The target is a bacterial DUF3795 domain-containing protein: MAKNIACCGLDCDECLAYKATVSNSDELRKQTADQWSKMFNGNIEPETINCLGCKSEVLFSHCNVCEIRKCSLDKGLDNCGKCSQFSCETVEGVLQHAPEARVNLERIKNFQ

The starting antibody Fv, with its heavy (H:) and light (L:) chains each numbered sequentially: VH: EVQLQQSGAELVRPGASVKLSCTTSGFTFDKNYLHWVKQRPEQGLEWIGRLDLYDGETKYDPKFQGKATITVDTSSNTAYLHLSSLTSEDTAVYYCDGYDHLDGIHYWGPGTSVTVSS VL: DIVMTQSPSSLTVTTGEKVTMTCKSSQSLDPKFPFPIYLTWYQQKPGQSPKLLIYWVSNRYSGVPDRFTGSGSGTDFTLSISGVQAEDLAVYYCQNDSNIPLTFGAGTKLELK

Here is the predicted structure of the unmutated complex.
Amino acid sequence: MAKNIACCGLDCDECLAYKATVSNSDELRKQTADQWSKMFNGNIEPETINCLGCKSEVLFSHCNVCEIRKCSLDKGLDNCGKCSQFSCETVEGVLQHAPEARVNLERIKNFQ
Amino acid sequence: EVQLQQSGAELVRPGASVKLSCTTSGFTFDKNYLHWVKQRPEQGLEWIGRLDLYDGETKYDPKFQGKATITVDTSSNTAYLHLSSLTSEDTAVYYCDGYDHLDGIHYWGPGTSVTVSS
Amino acid sequence: DIVMTQSPSSLTVTTGEKVTMTCKSSQSLDPKFPFPIYLTWYQQKPGQSPKLLIYWVSNRYSGVPDRFTGSGSGTDFTLSISGVQAEDLAVYYCQNDSNIPLTFGAGTKLELK
């Protein structure tokens, strides 16, 4: 059961960027940069792959414009599973593509 | 190597039901999505619905609510499409599409032909 | 529901020509971090199942020739084939792979003279 989850329900312990950062692994940074360059149709450099979670001070640049992170932080919530409006259209935009995140947030919602 | 195998052609009477199968190999069955897609003769593609392989949740296009039911047997890596109350409008090829959501890759099965004939 | 509109519905060209076809979505498919733009292109040859051609707007699937190029953002997406070959005779479909219900364009049929 996931214990280190982002605002949107993704498991940071399974995230290559998080793993690369906590282990300071150049190989994992390269692997992450290659994957994300395909996903975002861009050229992401390995040295920019730094993230200790969306609630931390060490963030990958795209986290600064993440609507889910902003909303969760504005409401003082650890994640969307603790939101009374779960699962709103905003988080559904992510969950449609991340079945593991949906499972994590549903479990948190039901635990309450 | 990912492979999807689909059950053989079906010839059925109006009003009957049919159960189509899609068995996968090399596909991570407990972490991805599996879609079903309909293609009528000389027509385009229609998404029927999907199975979320993490938790077994299904979602359908509203047009197929009550017509189609997607189920799974994880022990055999097999998904099923149940079609009920068949009419001539259900005559089509039905594809399963294994979707690896992490790398964006769709793996299509060969399709199962269903012919509804009186 | 997101409607996918493809144009033209058919093209007749000679081998070696450049072909461009378009796909327009009724709503923006702009990325929502941390996820890409889920716009997918398929090729379907007569009597065959659809085959993945392009995923995430512009990424060629393994084995797809370099002559196939996908591009676009927002609501406007393009598939180009530089130097069309005889084996490219097919129907090409774009797909909203982003929002449920997932939806396909009606297809662009490519014919060779």

Every structure here, and every gain, loss or tie, is a computational estimate rather than a measurement.

## Trial 1: H:Asp52

H:Asp52, in CDR-H2, goes to Glu. The starting design cannot be placed reliably on the target, so the Asp has no known partners. The variant is predicted to bind more strongly and becomes the current lead. H:Glu52 keeps the negative charge and adds reach, but makes no lasting contact, leaving the gain unexplained.

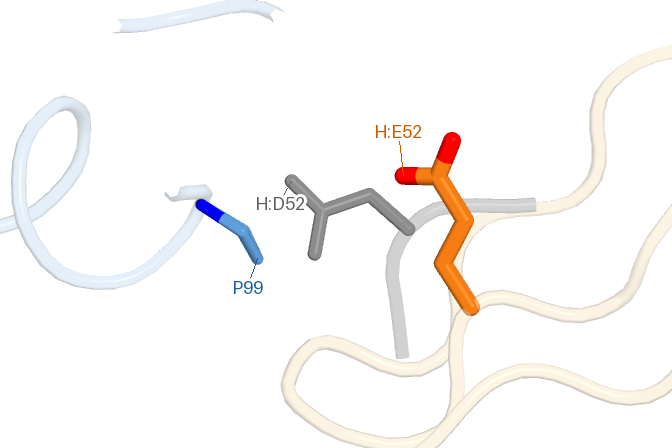
H:Asp52 to Glu near Pro99, with the old side chain gray, the new one orange and the target blue. These views use one predicted model apiece and draw its polar contacts as dashes; the discussion ignores those that don't recur across predictions.

## Trial 2: L:Phe33 and L:Pro34

In CDR-L1, L:Phe33 goes to Met and L:Pro34 to Leu. The Phe rests on target Phe40 and His62 (unprefixed residues are always the target's), while the Pro grazes Leu10, Met39 and Phe40.

The model expects about equal binding, so the current lead stays. L:Met33 turns to Ile68 and Val94, and L:Leu34 takes over Phe40 and His62. One hydrophobic side chain seems to cover for another.

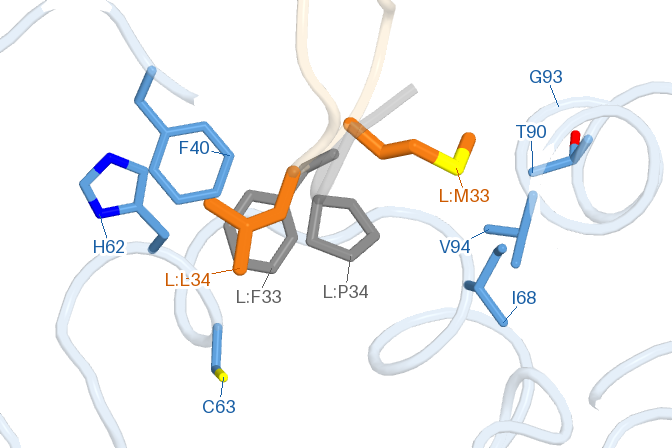
L:Phe33 to Met and L:Pro34 to Leu, with Phe40, His62, Ile68 and Val94.

## Trial 3: H:His101, L:Lys32 and L:Tyr55

H:His101 goes to Arg, L:Lys32 to Arg and L:Tyr55 to Asn. The His, in CDR-H3, brushes His97 and Glu100. The Lys forms a salt bridge with Glu67, and the framework Tyr just reaches Lys38.

The set appears favorable to predicted binding and is carried forward. H:Arg101 forms a salt bridge with Glu100, hydrogen-bonds to the His97 backbone and lies against Pro99. L:Arg32 meets Thr90 and bonds to its backbone, while L:Asn55 has no stable partner. Arginine's reach and positive charge plausibly suit this acidic spot, though no substitution is tested alone.

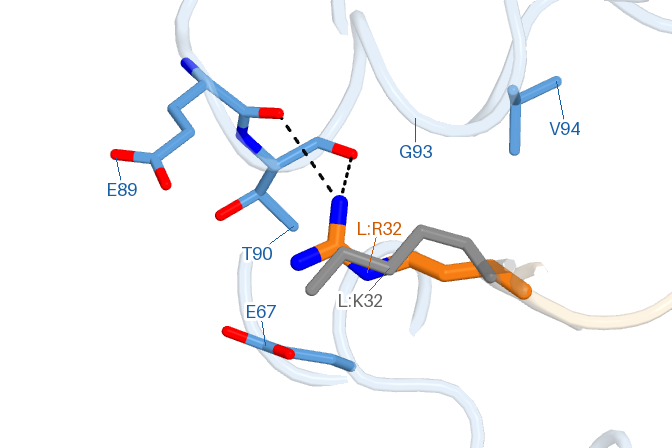
L:Lys32 to Arg, with Glu67, Glu89 and Thr90.

## Trial 4: H:Tyr54, L:Arg32 and L:Asn99

H:Tyr54 goes to Gln, L:Arg32 to Ser and L:Asn99 to Asp. They respectively lie against Glu100, bond to the Thr90 backbone and skim Gln96.

The binder ends up binding worse in the model, and the set is dropped. H:Gln54 loses Glu100, and L:Ser32 trades Thr90 for Gly93. L:Asp99 gains a hydrogen bond to Gln96, apparently too little to repay what the larger side chains provided.

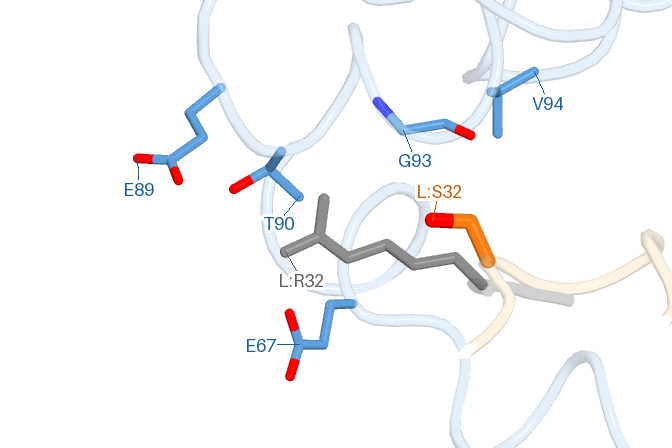
L:Arg32 to Ser, with Thr90, Gly93 and Val94.

## Trial 5: H:Tyr54, L:Phe35 and L:Ser98

H:Tyr54 goes to Pro, L:Phe35 to Ile and L:Ser98 to Leu. The Tyr contacts Glu100, the Phe sits on Val94 and His97, and the Ser lightly touches His97.

With these in place, the binder is predicted to fall far short of the current lead, and no reliable complex emerges. Losing both aromatic rings is a plausible cause, and proline may also distort CDR-H2.

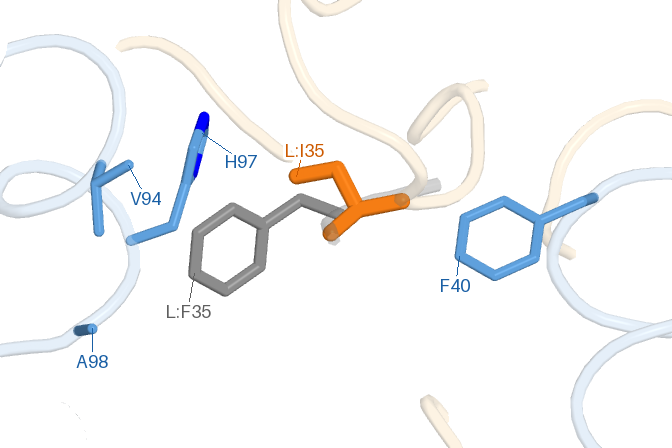
L:Phe35 to Ile, laid onto the earlier pose, with Phe40, Val94, His97 and Ala98.

## Trial 6: H:Asp30 and H:Asp55

H:Asp30, which has no regular partner, goes to Thr. H:Asp55, which lies against Pro99, goes to Ile.

The pair is predicted to enhance affinity and joins the current lead. H:Thr30 stays off the target, while H:Ile55 covers Pro99 and Val103. A hydrophobic side chain probably suits that nonpolar helical surface better than a carboxylate, especially with Glu100 nearby.

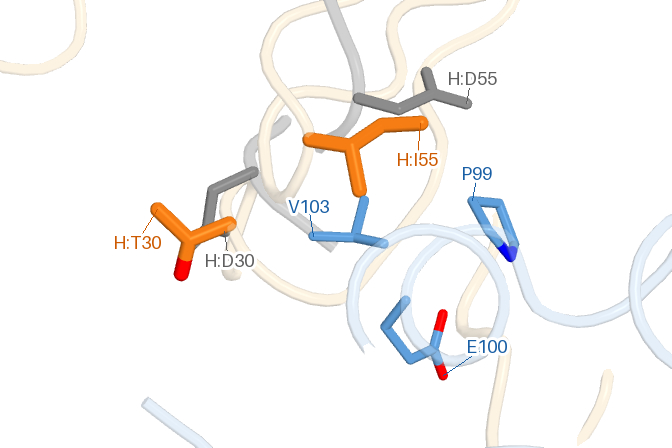
H:Asp55 to Ile and H:Asp30 to Thr, with Pro99, Glu100 and Val103.

## Trial 7: H:Ile55, L:Phe33 and L:Phe35

H:Ile55 goes to Leu, L:Phe33 to Arg and L:Phe35 to Leu. The Ile covers Pro99 and Val103, L:Phe33 touches His62, and L:Phe35 rests on Val94 and His97.

Against the current lead, predicted binding is far weaker, with no dependable pose. The Leu substitutions keep hydrophobic character, so the likeliest problem is a charge in largely nonpolar surroundings, perhaps compounded by losing the flat rings.

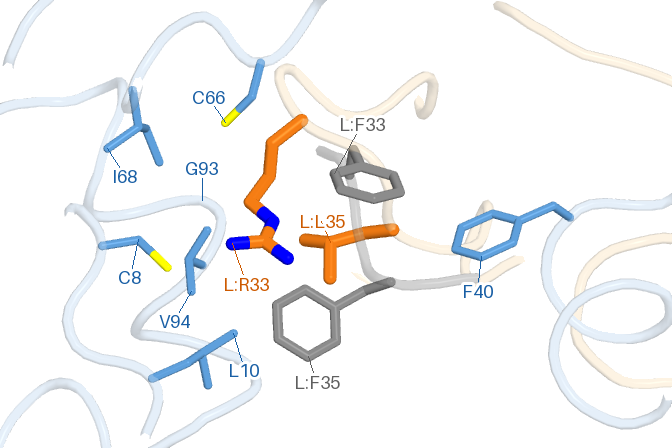
L:Phe33 to Arg and L:Phe35 to Leu, with Leu10, Phe40, Ile68 and Val94.

## Trial 8: H:Tyr99, L:Asp30 and L:Pro101

H:Tyr99 goes to Lys, L:Asp30 to Glu and L:Pro101 to Arg. None of the old residues consistently touches the target.

If all three are made, the binder is expected to bind better, so they are kept. The new residues make no lasting contacts either. Elsewhere, L:Pro31 gains Phe40, L:Phe33 gains Trp36 and H:Arg101 settles against Glu100, while hydrogen bonds to Gln35 and His97 and a salt bridge to Glu67 disappear. The effect may be indirect, through loop shape.

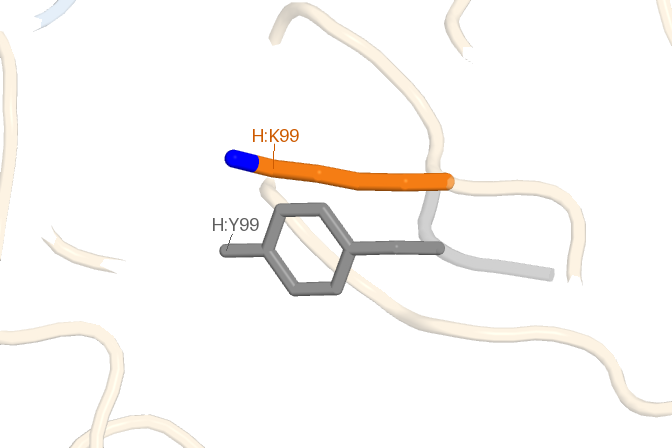
H:Tyr99 to Lys, with no target residue close enough to draw.

## Trial 9: H:Lys31, H:Ile55 and L:Pro34

H:Lys31 goes to His, H:Ile55 to Tyr and L:Pro34 to Trp. The Lys pairs with Glu14, the Ile spans Pro99, Glu100 and Val103, and the Pro touches Leu10.

The combination looks highly unfavorable to predicted binding and is discarded. The binder shifts: H:His31 meets Met1, H:Tyr55 meets Arg107, and L:Trp34 contacts Cys15, Trp36 and His62, with a backbone hydrogen bond to Leu16. The bulky rings may push the binder out of position, since H:Tyr54, L:Pro31 and L:Phe33 all lose contacts.

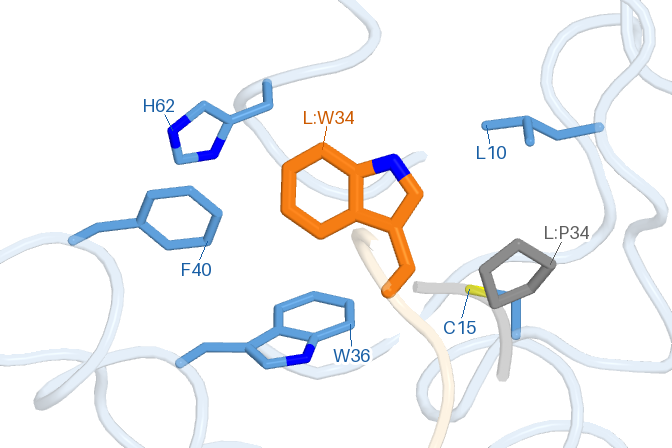
L:Pro34 to Trp, with the old binder laid onto the new pose, beside Leu10, Cys15, Trp36 and His62.

## Trial 10: H:Asp103, L:Phe33 and L:Asn99

H:Asp103 goes to Gln, L:Phe33 to Leu and L:Asn99 to Gly. The Phe now nestles among Trp36, Phe40, Phe60 and His62. The Asp grazes Gln35 and Met39, and the Asn grazes Gln96 and His97.

This variant ends up with worse computed binding, and the current lead stands. L:Leu33 keeps Phe40 and His62 but loses Trp36 and Phe60, while the other two positions remain marginal. Leucine may be too small for this aromatic cluster, though the H:Lys31 salt bridge also goes.

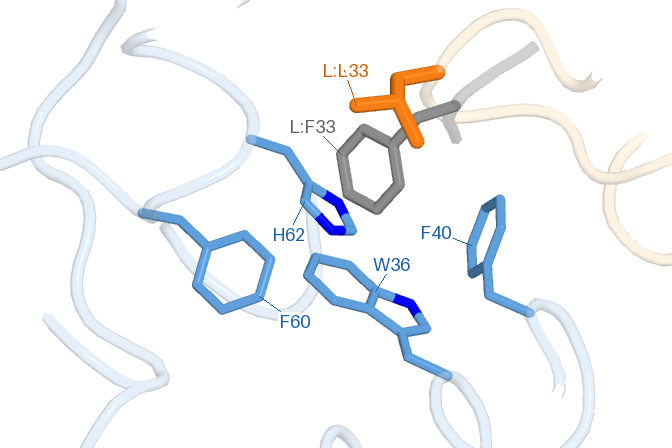
L:Phe33 to Leu, with Trp36, Phe40, Phe60 and His62.

## Trial 11: H:Tyr33, L:Tyr38 and L:Ser98

H:Tyr33 goes to Ile, L:Tyr38 to Leu and L:Ser98 to His. H:Tyr33 skims the stretch from His97 to Glu100, L:Tyr38 has no steady partner, and the Ser makes a backbone hydrogen bond to His97.

With these in place, the binder is predicted to outperform the current lead, and replaces it. None of the new side chains holds a contact. However, H:Arg101 takes over the Glu14 salt bridge from H:Lys31, and L:Asn99 closes on Gln96. Trimming the tyrosines may let neighboring loops settle.

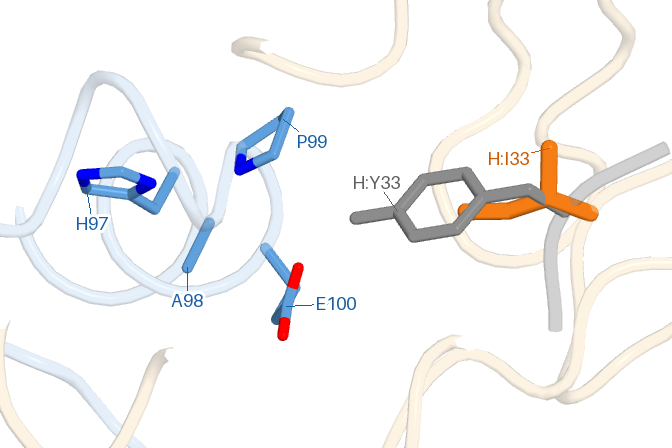
H:Tyr33 to Ile, with His97, Ala98, Pro99 and Glu100.

## Trial 12: H:Leu102, L:Phe33 and L:Ile100

H:Leu102 goes to Arg, L:Phe33 to Glu and L:Ile100 to Gly. They contact Glu14, the aromatic cluster and Pro99, respectively.

The set is predicted to reduce affinity sharply, and the model finds no convincing pose. Arg might have paired with Glu14, but Glu brings a charge to the aromatic cluster and Gly leaves no side chain for Pro99. Either could contribute.

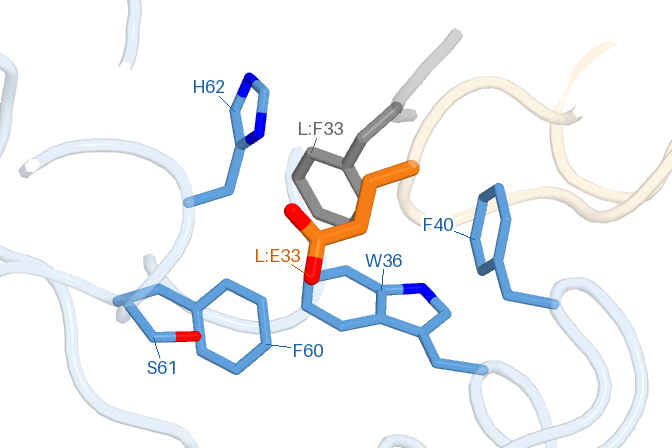
L:Phe33 to Glu, laid onto the earlier pose, with Trp36, Phe40, Phe60 and His62.

## Trial 13: L:Arg32, L:Phe33 and L:Phe35

L:Arg32 goes to Val, L:Phe33 to Asn and L:Phe35 to Gln. The Arg lies on Gly93, L:Phe33 occupies the aromatic cluster, and L:Phe35 touches Leu10, Val94, His97 and Ala98.

Modelled binding is far weaker than the current lead's, with no trustworthy placement. Polar amides probably cannot replace rings on such a hydrophobic surface.

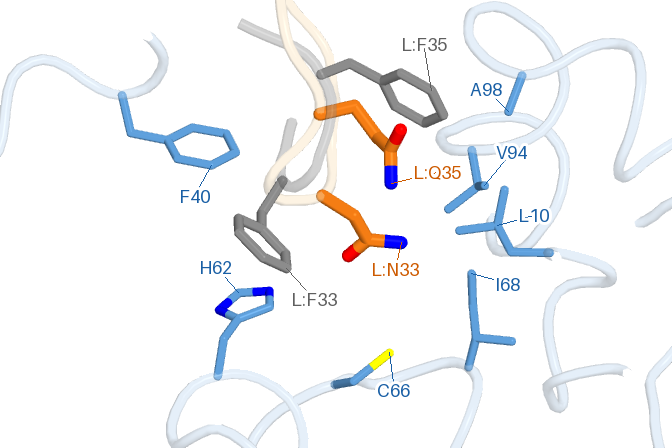
L:Phe35 to Gln and L:Phe33 to Asn, with Leu10, Phe40, His62 and Val94.

## Trial 14: L:Phe33 and L:Asn99

L:Phe33, in the aromatic cluster, goes to Leu. L:Asn99, now against Gln96, goes to Ser.

If both are made, the binder is expected to bind much worse, so neither is kept. L:Leu33 again loses Trp36 and Phe60, L:Ser99 only brushes Gln96, and L:Ile100 leaves Pro99. H:Lys31 regains Glu14, apparently without compensating. The repeated loss points toward Leu, but both trials also change L:Asn99.

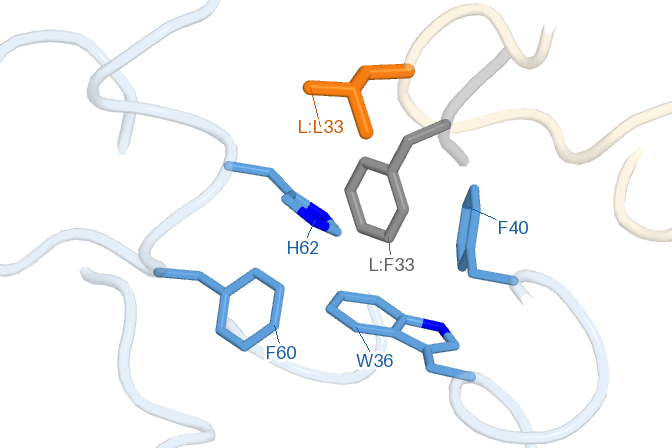
L:Phe33 to Leu, beside Trp36, Phe40, Phe60 and His62.

## Trial 15: H:Leu102, L:Pro36 and L:Trp56

H:Leu102 goes to Val, L:Pro36 to Tyr and L:Trp56 to Tyr. The Leu touches Glu14, the Pro sits on Met39 and Phe40, and the Trp, in CDR-L2, covers Lys38 and Met39.

These seem strongly unfavorable to predicted binding, and no reliable pose remains. Replacing a compact, rigid proline may crowd Met39 and Phe40, while the other substitutions shrink contacting side chains.

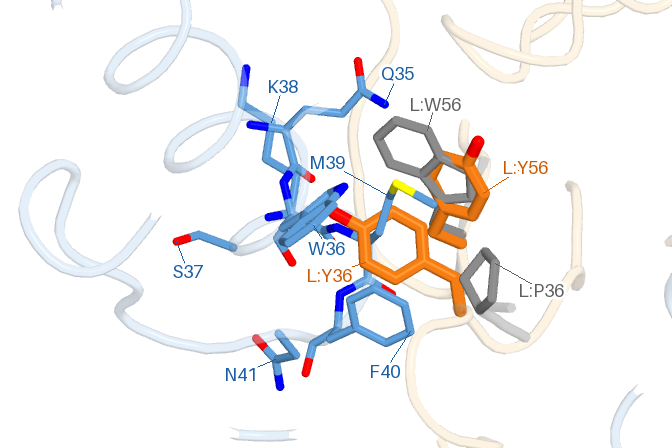
L:Pro36 to Tyr and L:Trp56 to Tyr, laid onto the earlier pose, with Lys38, Met39 and Phe40.

## What the target wants

The best design is the one from trial 11, which also carries the substitutions of trials 1, 3, 6 and 8. It has a confidently modelled interface and far better predicted binding than the start.

Its sequence: VH: EVQLQQSGAELVRPGASVKLSCTTSGFTFTKNILHWVKQRPEQGLEWIGRLELYIGETKYDPKFQGKATITVDTSSNTAYLHLSSLTSEDTAVYYCDGKDRLDGIHYWGPGTSVTVSS VL: DIVMTQSPSSLTVTTGEKVTMTCKSSQSLEPRFPFPILLTWYQQKPGQSPKLLINWVSNRYSGVPDRFTGSGSGTDFTLSISGVQAEDLAVYYCQNDHNIRLTFGAGTKLELK

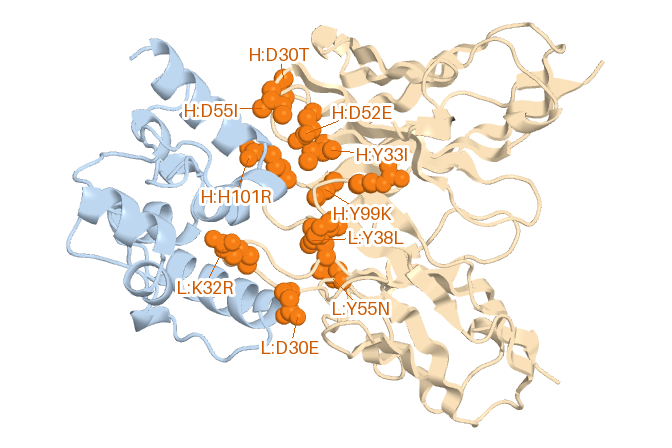
The final complex, target pale blue and binder pale orange, with side chains that differ from the start as orange spheres.

The predictions favor a hydrophobic CDR-L1: L:Phe33 among Trp36, Phe40, Phe60 and His62, and L:Phe35 against Leu10, Val94, His97 and Ala98. Compact prolines at L:31, L:34 and L:36 flank these rings, and L:Trp56 covers Lys38 and Met39.

On the other side, they favor aliphatic H:Ile55 and L:Ile100 around Pro99, with H:Tyr54 against Glu100 and L:Asn99 against Gln96. A long, positive H:Arg101 bridges Glu14 and Glu100, with H:Leu102 alongside.

Since most substitutions came in groups, these preferences are inferences. The predictions argue against charged or polar residues at L:33 and L:35, Leu at L:33, Ile at L:35, and bulky rings at L:34, L:36 or H:55. Met at L:33 is tolerated alongside L:Leu34 in an early design. Positions outside the interface also deserve attention, as several predicted gains come from residues that make no lasting target contact.